A binder for this TrmB family transcriptional regulator from Staphylococcaceae had to cover a mostly helical surface where oily side chains lay among polar and charged ones. The chemical problem was to bury the former without stranding the latter away from water. Every structure and every effect on binding here was computed, not measured.

Target sequence: MFNKGEITNFIDDMMQLLIEGQNNIIETFENNTEIIKRLAQALDQQGLNKYDSDVLFILLQDKIFGSKYSRITIKGVKDIAGYSRNKVNEVIKKYESKLIKLKSNPVVYEVKDSYVQKLLSMQNNIN

Starting binder sequence: MEEEIKEALTKFIEIRIEQLKRRLQNFLKGLPKSFPGSGSPLKIAEKEIDKWVDPLKERVEQRIVEVFPPS

In silico complex, binder last:
């Protein structure tokens, strides 16, 4: 049984938990958006054709926003890009050295950390 | 009285969680539809919003259940 003081303290504690969680999520989401913007600019600087750029960018989005325990499948990449499975597979094969194959059924790839770091090092800010 | 408080808190949490999800969605909508040179929008970030937010909802709702257990 709660008196008014106990209920007020609980509500305050719960609101603090909610506020802290919200701020952490918003900050991480915004920081990851800045990272993905830098990666997009780095891909642009590489002069890739549209197919290569689109597929790699989807895989980069998965790397940054997705879960390492539930990576996007090649079917998922195909569906978002709007390309044929064969076109996506051509891009995967072309950039195979920059990717890690995690599974074969379903087919799952992720971008290597080294490639992410290379792309970020290419994105130099003007001071 | 306790049941009314529990219901009000539960509704408040649901509203705040939906507002947070909508805030993240609106933030993404305010970005360019596709980034230069990439050709793709941030579709994966959109799909991941629930996975980012729902653990917070669950944590707060568990606190409500700890204080107001089912009879």
């Amino acid at each position: 049984m709660f008196n008014k003081g106990e209920i007020t303290n609980f509500i305050d504690d719960m609101m603090q938990l909610l506020i802290e969680g919200q701020n952490n999520i918003i900050e991480t989401f915004e920081n990851n958006t800045e990272i993905i913007k830098r990666l997009a600019q780095a891909l642009d600087q590489q002069g890739l054709n549209k197919y290569d750029s689109d597929v790699l960018f989807i895989l980069l989005q998965d790397k940054i926003f997705g879960s390492k325990y539930s990576r996007i499948t090649i079917k998922g990449v195909k569906d978002i890009a709007g390309y044929s499975r064969n076109k996506v597979n051509e891009v995967i094969k072309k950039y195979e050295s920059k990717l890690i194959k995690l599974k074969s059924n379903p087919v799952v790839y992720e971008v290597k950390d080294s490639y992410v770091q290379k792309l970020l090092s290419m994105q130099n800010n003007i001071n | 009285m306790e049941e009314e408080i529990k219901e009000a808190l539960t509704k408040f949490i649901e509203i705040r969680i939906e507002q947070l999800k909508r805030r993240l969605q609106n933030f993404l909508k305010g970005l360019p539809k596709s980034f230069p040179g990439s050709g793709s929008p941030l579709k994966i970030a959109e799909k991941e919003i629930d996975k980012w937010v729902d653990p917070l909802k669950e944590r707060v709702e568990q606190r409500i259940v700890e204080v107001f257990p089912p009879s």

The binder, a 71-residue minibinder, met the target with two helices and the loop between them. Each candidate carried mutations made on the current lead, initially this starting design, and was compared with it.

Phe12Arg + Ala45Gln was much less likely to bind, by the model. In the binder's first helix, Phe12 had rested on target Met15, which arginine only grazed. In the second helix, Ala45 had touched target Phe65, while glutamine found no steady partner. Putting polar groups at two nonpolar contacts probably hurt, though their shares could not be separated.

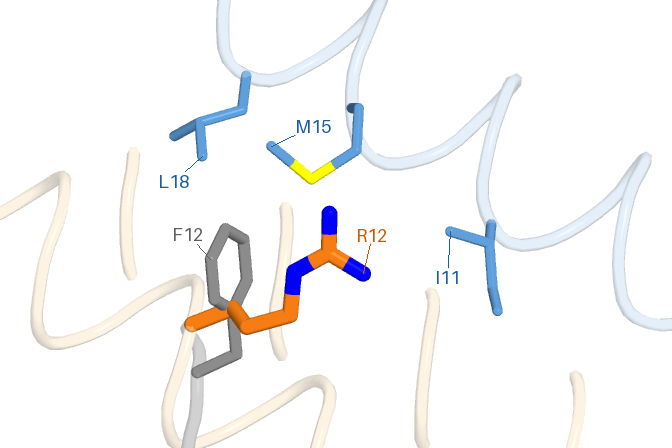
Phe12Arg near target Ile11, Met15 and Leu18, with the old side chain gray, the new one orange and target residues blue. Dashes in these pictures mark polar contacts in a single prediction; the text counts only contacts that most of the models share.

Pro41Asn + Glu48Ala raised the predicted likelihood of binding and became the current lead. In the loop, Asn41 kept proline's backbone hydrogen bond to target Gln61 and added contact with target Ile58. In the second helix, Glu48 had lain against target Gly66, whereas Ala48 met target Phe65, a natural partner for a methyl group. The first helix also gained packing, though the loop lost some contacts. Either mutation could have been responsible.

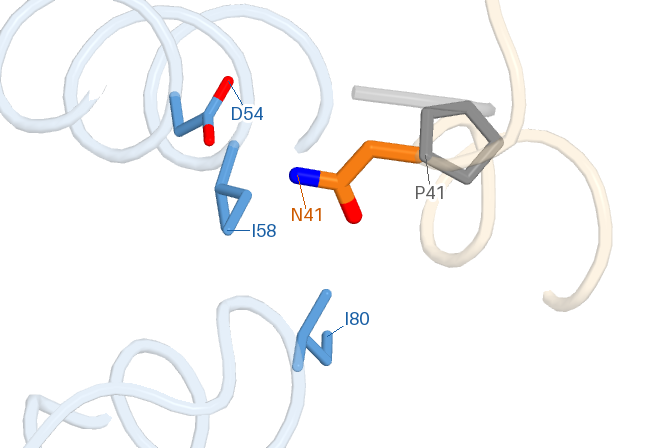
Pro41Asn near target Asp54, Ile58 and Ile80.

Phe27Lys + Asn41Val left the modelled chance of binding about the same, and the lead stood. Lys27, in the first helix, gave up the ring's contacts with target Ile26 and Phe29 but stayed on target Glu30 and Thr33, polar neighbors that may suit lysine. Val41 moved from target Ile58 to Phe57 and kept the backbone hydrogen bond.

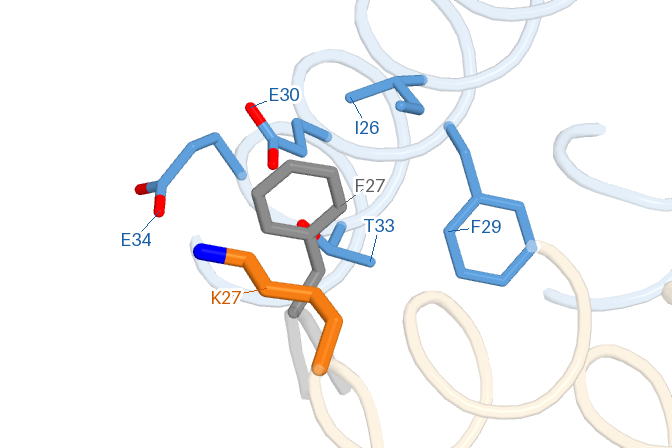
Phe27Lys near target Ile26, Phe29, Glu30 and Thr33.

With Leu9Met + Ile44Lys, the model found binding far less likely and could not place the binder reliably. Leu9, in the first helix, had touched target Met14. Ile44, near the start of the second, had nestled among target Gln61, Asp62, Ile72 and Ile80, its backbone hydrogen bonded to that glutamine. A charge in this partly greasy recess seemed the likelier problem, since methionine resembles leucine.

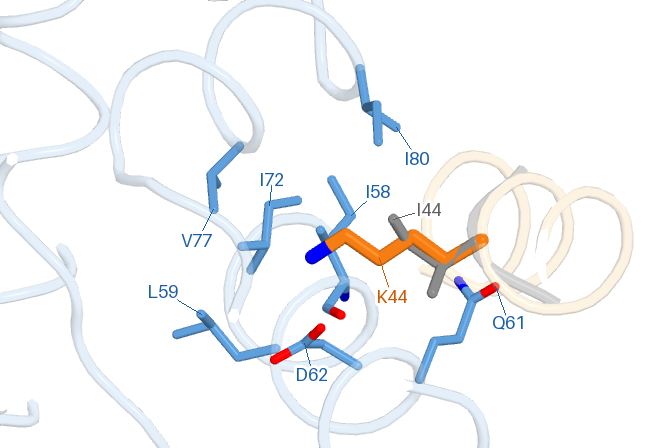
Ile44Lys laid onto the earlier design's pose, near target Gln61, Asp62, Ile72 and Ile80.

Ala45Val + Ile49Leu made predicted binding much less likely. Leu49, in the second helix, touched target Phe29 as isoleucine had. Val45 reached target Phe29 as well as Phe65, but lost alanine's backbone hydrogen bond to target Gln61, as did binder Ile44. Position 45 may have had little room beyond a methyl group, which would also fit the glutamine result.

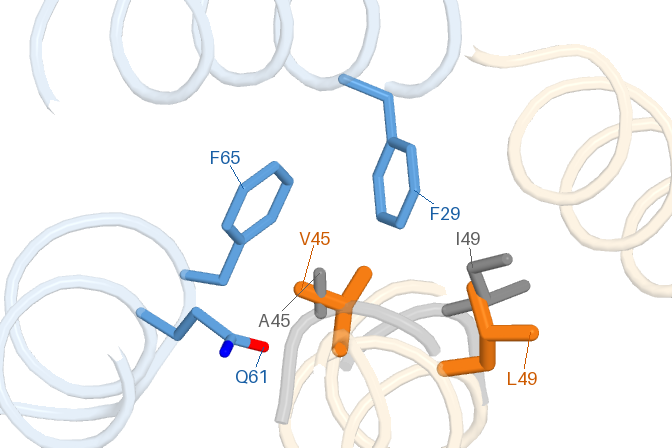
Ala45Val + Ile49Leu near target Phe29, Gln61 and Phe65.

The model rated Asn41Leu + Arg63Phe far less likely to bind. Leu41 behaved much like the earlier valine, touching target Phe57 and keeping the backbone hydrogen bond. Late in the second helix, Phe63 added target Asp13 and Met14 to arginine's contact with target Phe10. A ring beside a carboxylate may have been unfavorable, and the binder lost packing on target Ile25, Ile26 and Lys37, but the contacts did not clearly explain so large a drop.

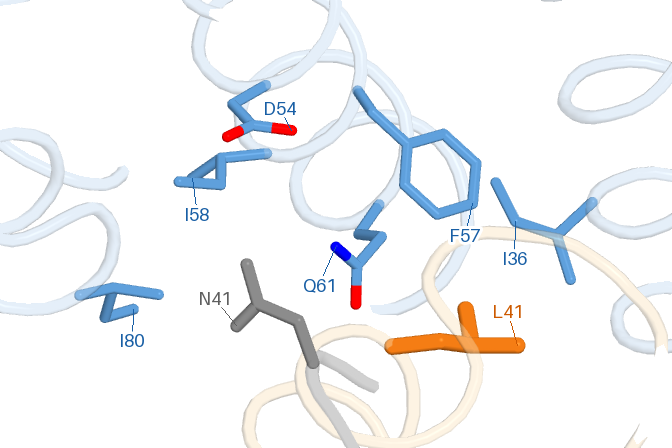
Asn41Leu near target Phe57, Ile58 and Gln61.

Phe35Tyr + Ile64Trp was less likely to bind, by the model. In the lead's loop, Phe35 only brushed target Asp44 and Ser53, whereas tyrosine settled on target Lys37 and Ala40. Trp64, in the second helix, added target Phe10 to isoleucine's contact with target Met14. However, binder Leu9 lost that methionine and other first-helix contacts disappeared, so the added bulk may have displaced useful packing.

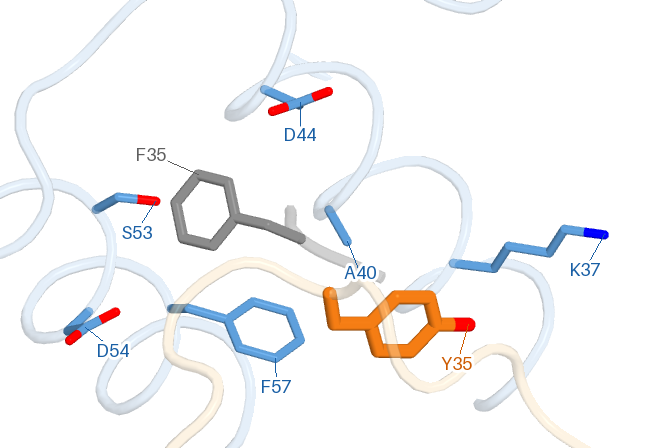
Phe35Tyr near target Lys37, Ala40, Asp44 and Ser53.

For Phe12Thr + Leu20Ala, the computed likelihood of binding fell sharply, and no dependable binding arrangement emerged. Phe12 had covered target Met15, and Leu20 had lain on target Gln22 and Ile26. Shortening both probably stripped too much nonpolar surface from the first helix.

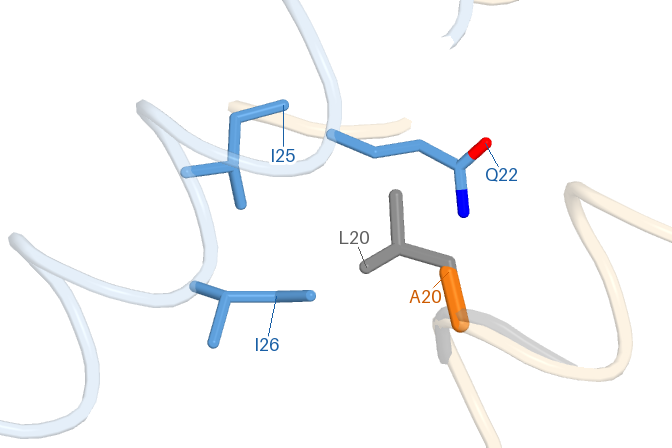
Leu20Ala laid onto the earlier design's pose, near target Gln22, Ile25 and Ile26.

Leu42Ile + Leu56Met came out much less likely to bind in the model. The loop's Leu42 had packed against target Phe57, but isoleucine merely skimmed target Gln61. Midway along the second helix, Met56 retained leucine's contacts with target Gly21, Gln22 and Ile25 but lost target Leu18. Both stayed hydrophobic, which suggested that shape mattered at one or both sites.

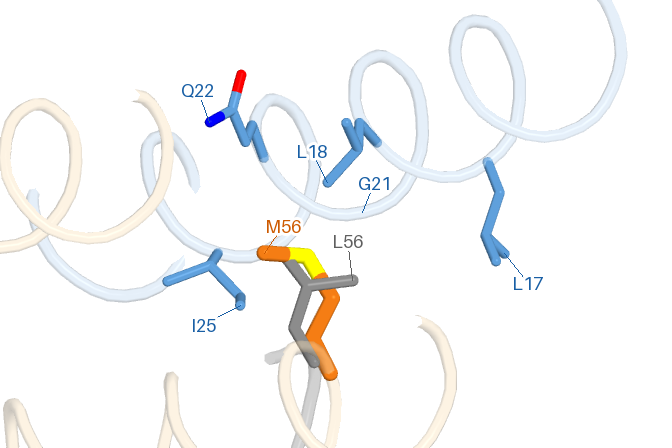
Leu56Met near target Leu18, Gly21, Gln22 and Ile25.

Phe35Arg + Val67Met was about as likely to bind as the current lead, by the model, and was set aside. Arg35 replaced a glancing contact with a hydrogen bond to target Ser53, in a polar area compatible with its charge. At the end of the second helix, Met67 touched target Phe2 and Phe10, just as valine had.

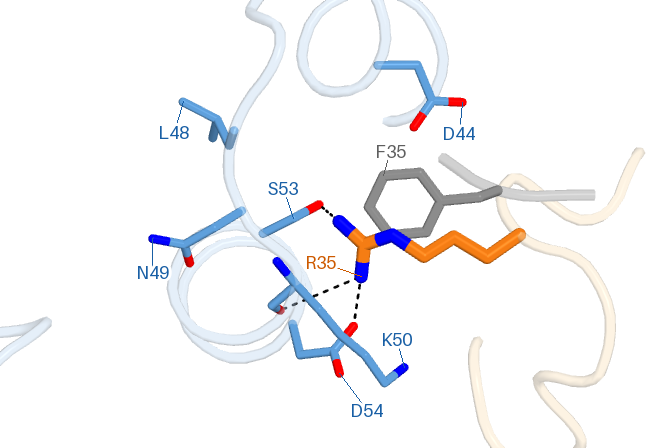
Phe35Arg near target Asp44, Lys50, Ser53 and Asp54.

Predicted binding hardly changed with Leu9Trp + Phe68Tyr, so the lead stayed. Trp9 spread from target Met14 onto Ile11 and Met15, a broad oily patch suited to its ring. In the binder's tail, Tyr68 lost phenylalanine's contact with target Phe10 and only grazed target Ile7. Gain and loss may have cancelled.

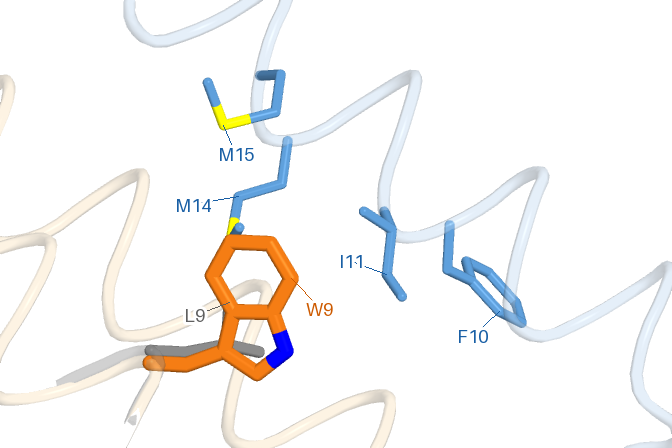
Leu9Trp near target Phe10, Ile11, Met14 and Met15.

Leu28His + Ile44Asn was far less likely to bind, according to the model, which could not settle on a pose. Leu28, at the end of the first helix, had packed on target Phe29, and Ile44 had reached target Ile72 and Ile80. Both replacements brought polar groups to nonpolar partners, plausibly sacrificing hydrogen bonds to water for little return.

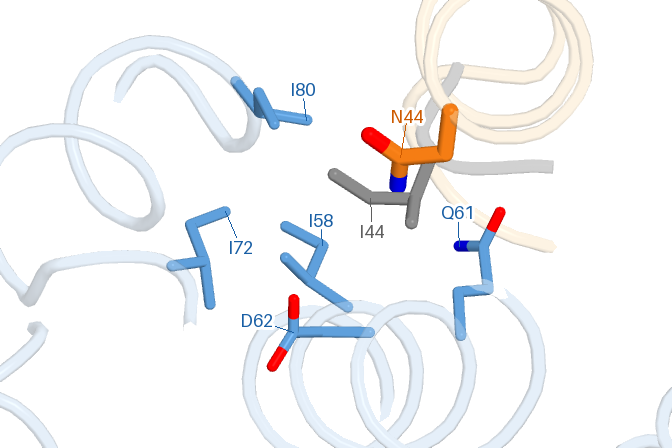
Ile44Asn near target Gln61, Asp62, Ile72 and Ile80.

Ile5Leu + Arg59Lys made no real difference to the predicted chance of binding and was not kept. Both residues tried at position 5, early in the first helix, barely reached target Ile7. In the second helix, Lys59 leaned on target Leu17 like arginine, presumably through a similar hydrocarbon stem.

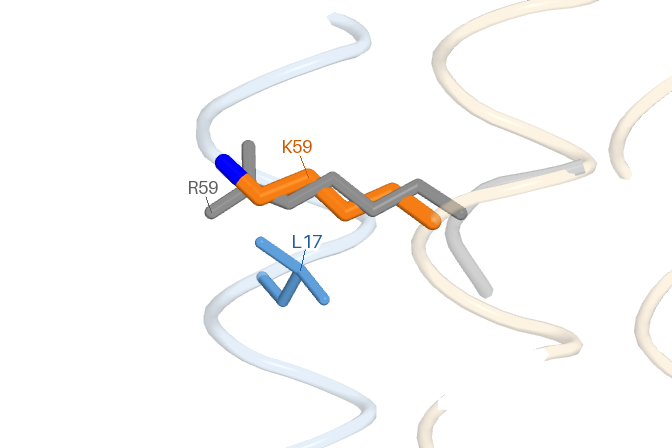
Arg59Lys beside target Leu17.

The model judged Leu42Met + Ile44Val neither more nor less likely to bind, leaving the lead in place. Flexible Met42 kept target Phe57 and added Ile36 and Gln61. Val44 lost target Ile72 and Ile80, but retained target Gln61 and Asp62 and the backbone hydrogen bond. A smaller residue thus appeared acceptable at 44 when it remained nonpolar.

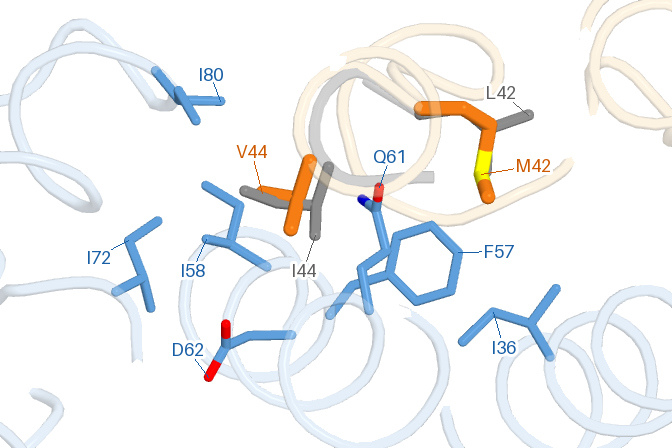
Leu42Met + Ile44Val near target Ile36, Phe57, Gln61 and Asp62.

Ile44Val + Val67Phe was more likely to bind, by the model, and became the current lead. Val44 made the same reduced contacts as in the previous candidate. Phe67 kept target Phe2 and Phe10 and extended to Glu6 and Ile7, while binder Arg63 gained target Leu17. A ring filling out this aromatic patch was the more plausible source of the gain, although it was never tested alone.

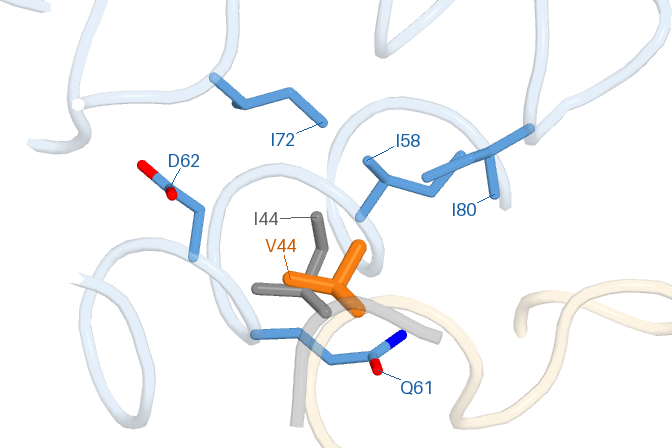
Ile44Val near target Ile58, Gln61, Asp62, Ile72 and Ile80.

Phe27His + Lys51Ser left the computed likelihood of binding essentially unchanged and was not carried forward. His27 lost target Ile26 and Phe29, stayed on target Glu30 and hydrogen bonded to target Thr33, again suggesting tolerance for polarity here. In the second helix, Lys51 had scarcely reached target Ser70, so serine's lack of a steady contact probably cost little.

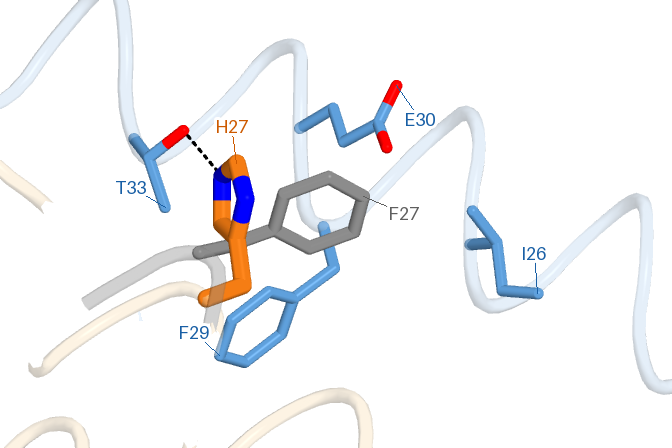
Phe27His near target Ile26, Phe29, Glu30 and Thr33.

Phe35Gln + Asn41Tyr lowered the modelled likelihood of binding. In this lead, Phe35 packed on target Lys37, Ala40 and Phe57, whereas glutamine only brushed target Ala40 and Gln41. Binder Tyr41 reached target Phe57 but lost the backbone hydrogen bond to target Gln61 that proline, asparagine, valine and leucine had all made. Either loss could have loosened the loop.

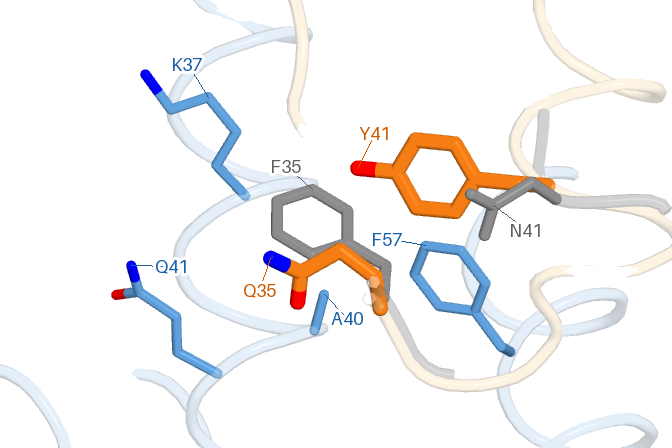
Phe35Gln + Asn41Tyr near target Lys37, Ala40, Gln41 and Phe57.

The best design overall carried Pro41Asn + Ile44Val + Glu48Ala + Val67Phe. It was more likely to bind than the start, by the model, and its interface was predicted with confidence.

Final binder sequence: MEEEIKEALTKFIEIRIEQLKRRLQNFLKGLPKSFPGSGSNLKVAEKAIDKWVDPLKERVEQRIVEFFPPS

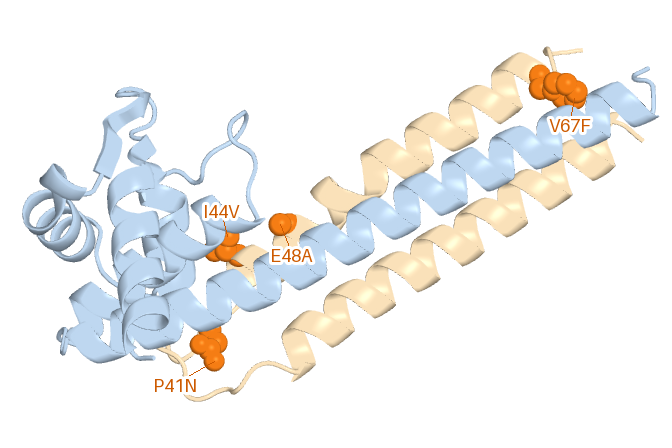
The final complex, with the target pale blue, the binder pale orange and side chains that differ from the start as orange spheres.

The predictions favored a long, closely fitted hydrophobic face. At one end, binder Phe67 and Phe68 covered target Phe2 and Phe10, while binder Leu9, Phe12, Val60 and Ile64 covered the patch around target Met14 and Met15. In the middle, binder Leu20, Leu24 and Leu56 lay along the target helix from Leu18 to Ile26. Binder Leu28, Ile49 and Trp52 gathered on target Phe29, with the tryptophan, never varied, also hydrogen bonding to the backbone of target Phe65.

Around the loop, the model favored leucine or methionine at binder position 42 against target Phe57, valine or isoleucine at 44, and alanine at 45 and 48 against target Phe65, with backbone hydrogen bonds from 41, 44 and 45 to target Gln61. Polar side chains were tolerated at 27 and 51, and arginine at 35 when that position was loosely packed. Because mutations came in pairs, the cautions remained inferences: the predictions argued against polar residues at 12, 28 and 44, shrinking 20, enlarging 45, reshaping 56, and placing bulky rings at 41, 63 or 64.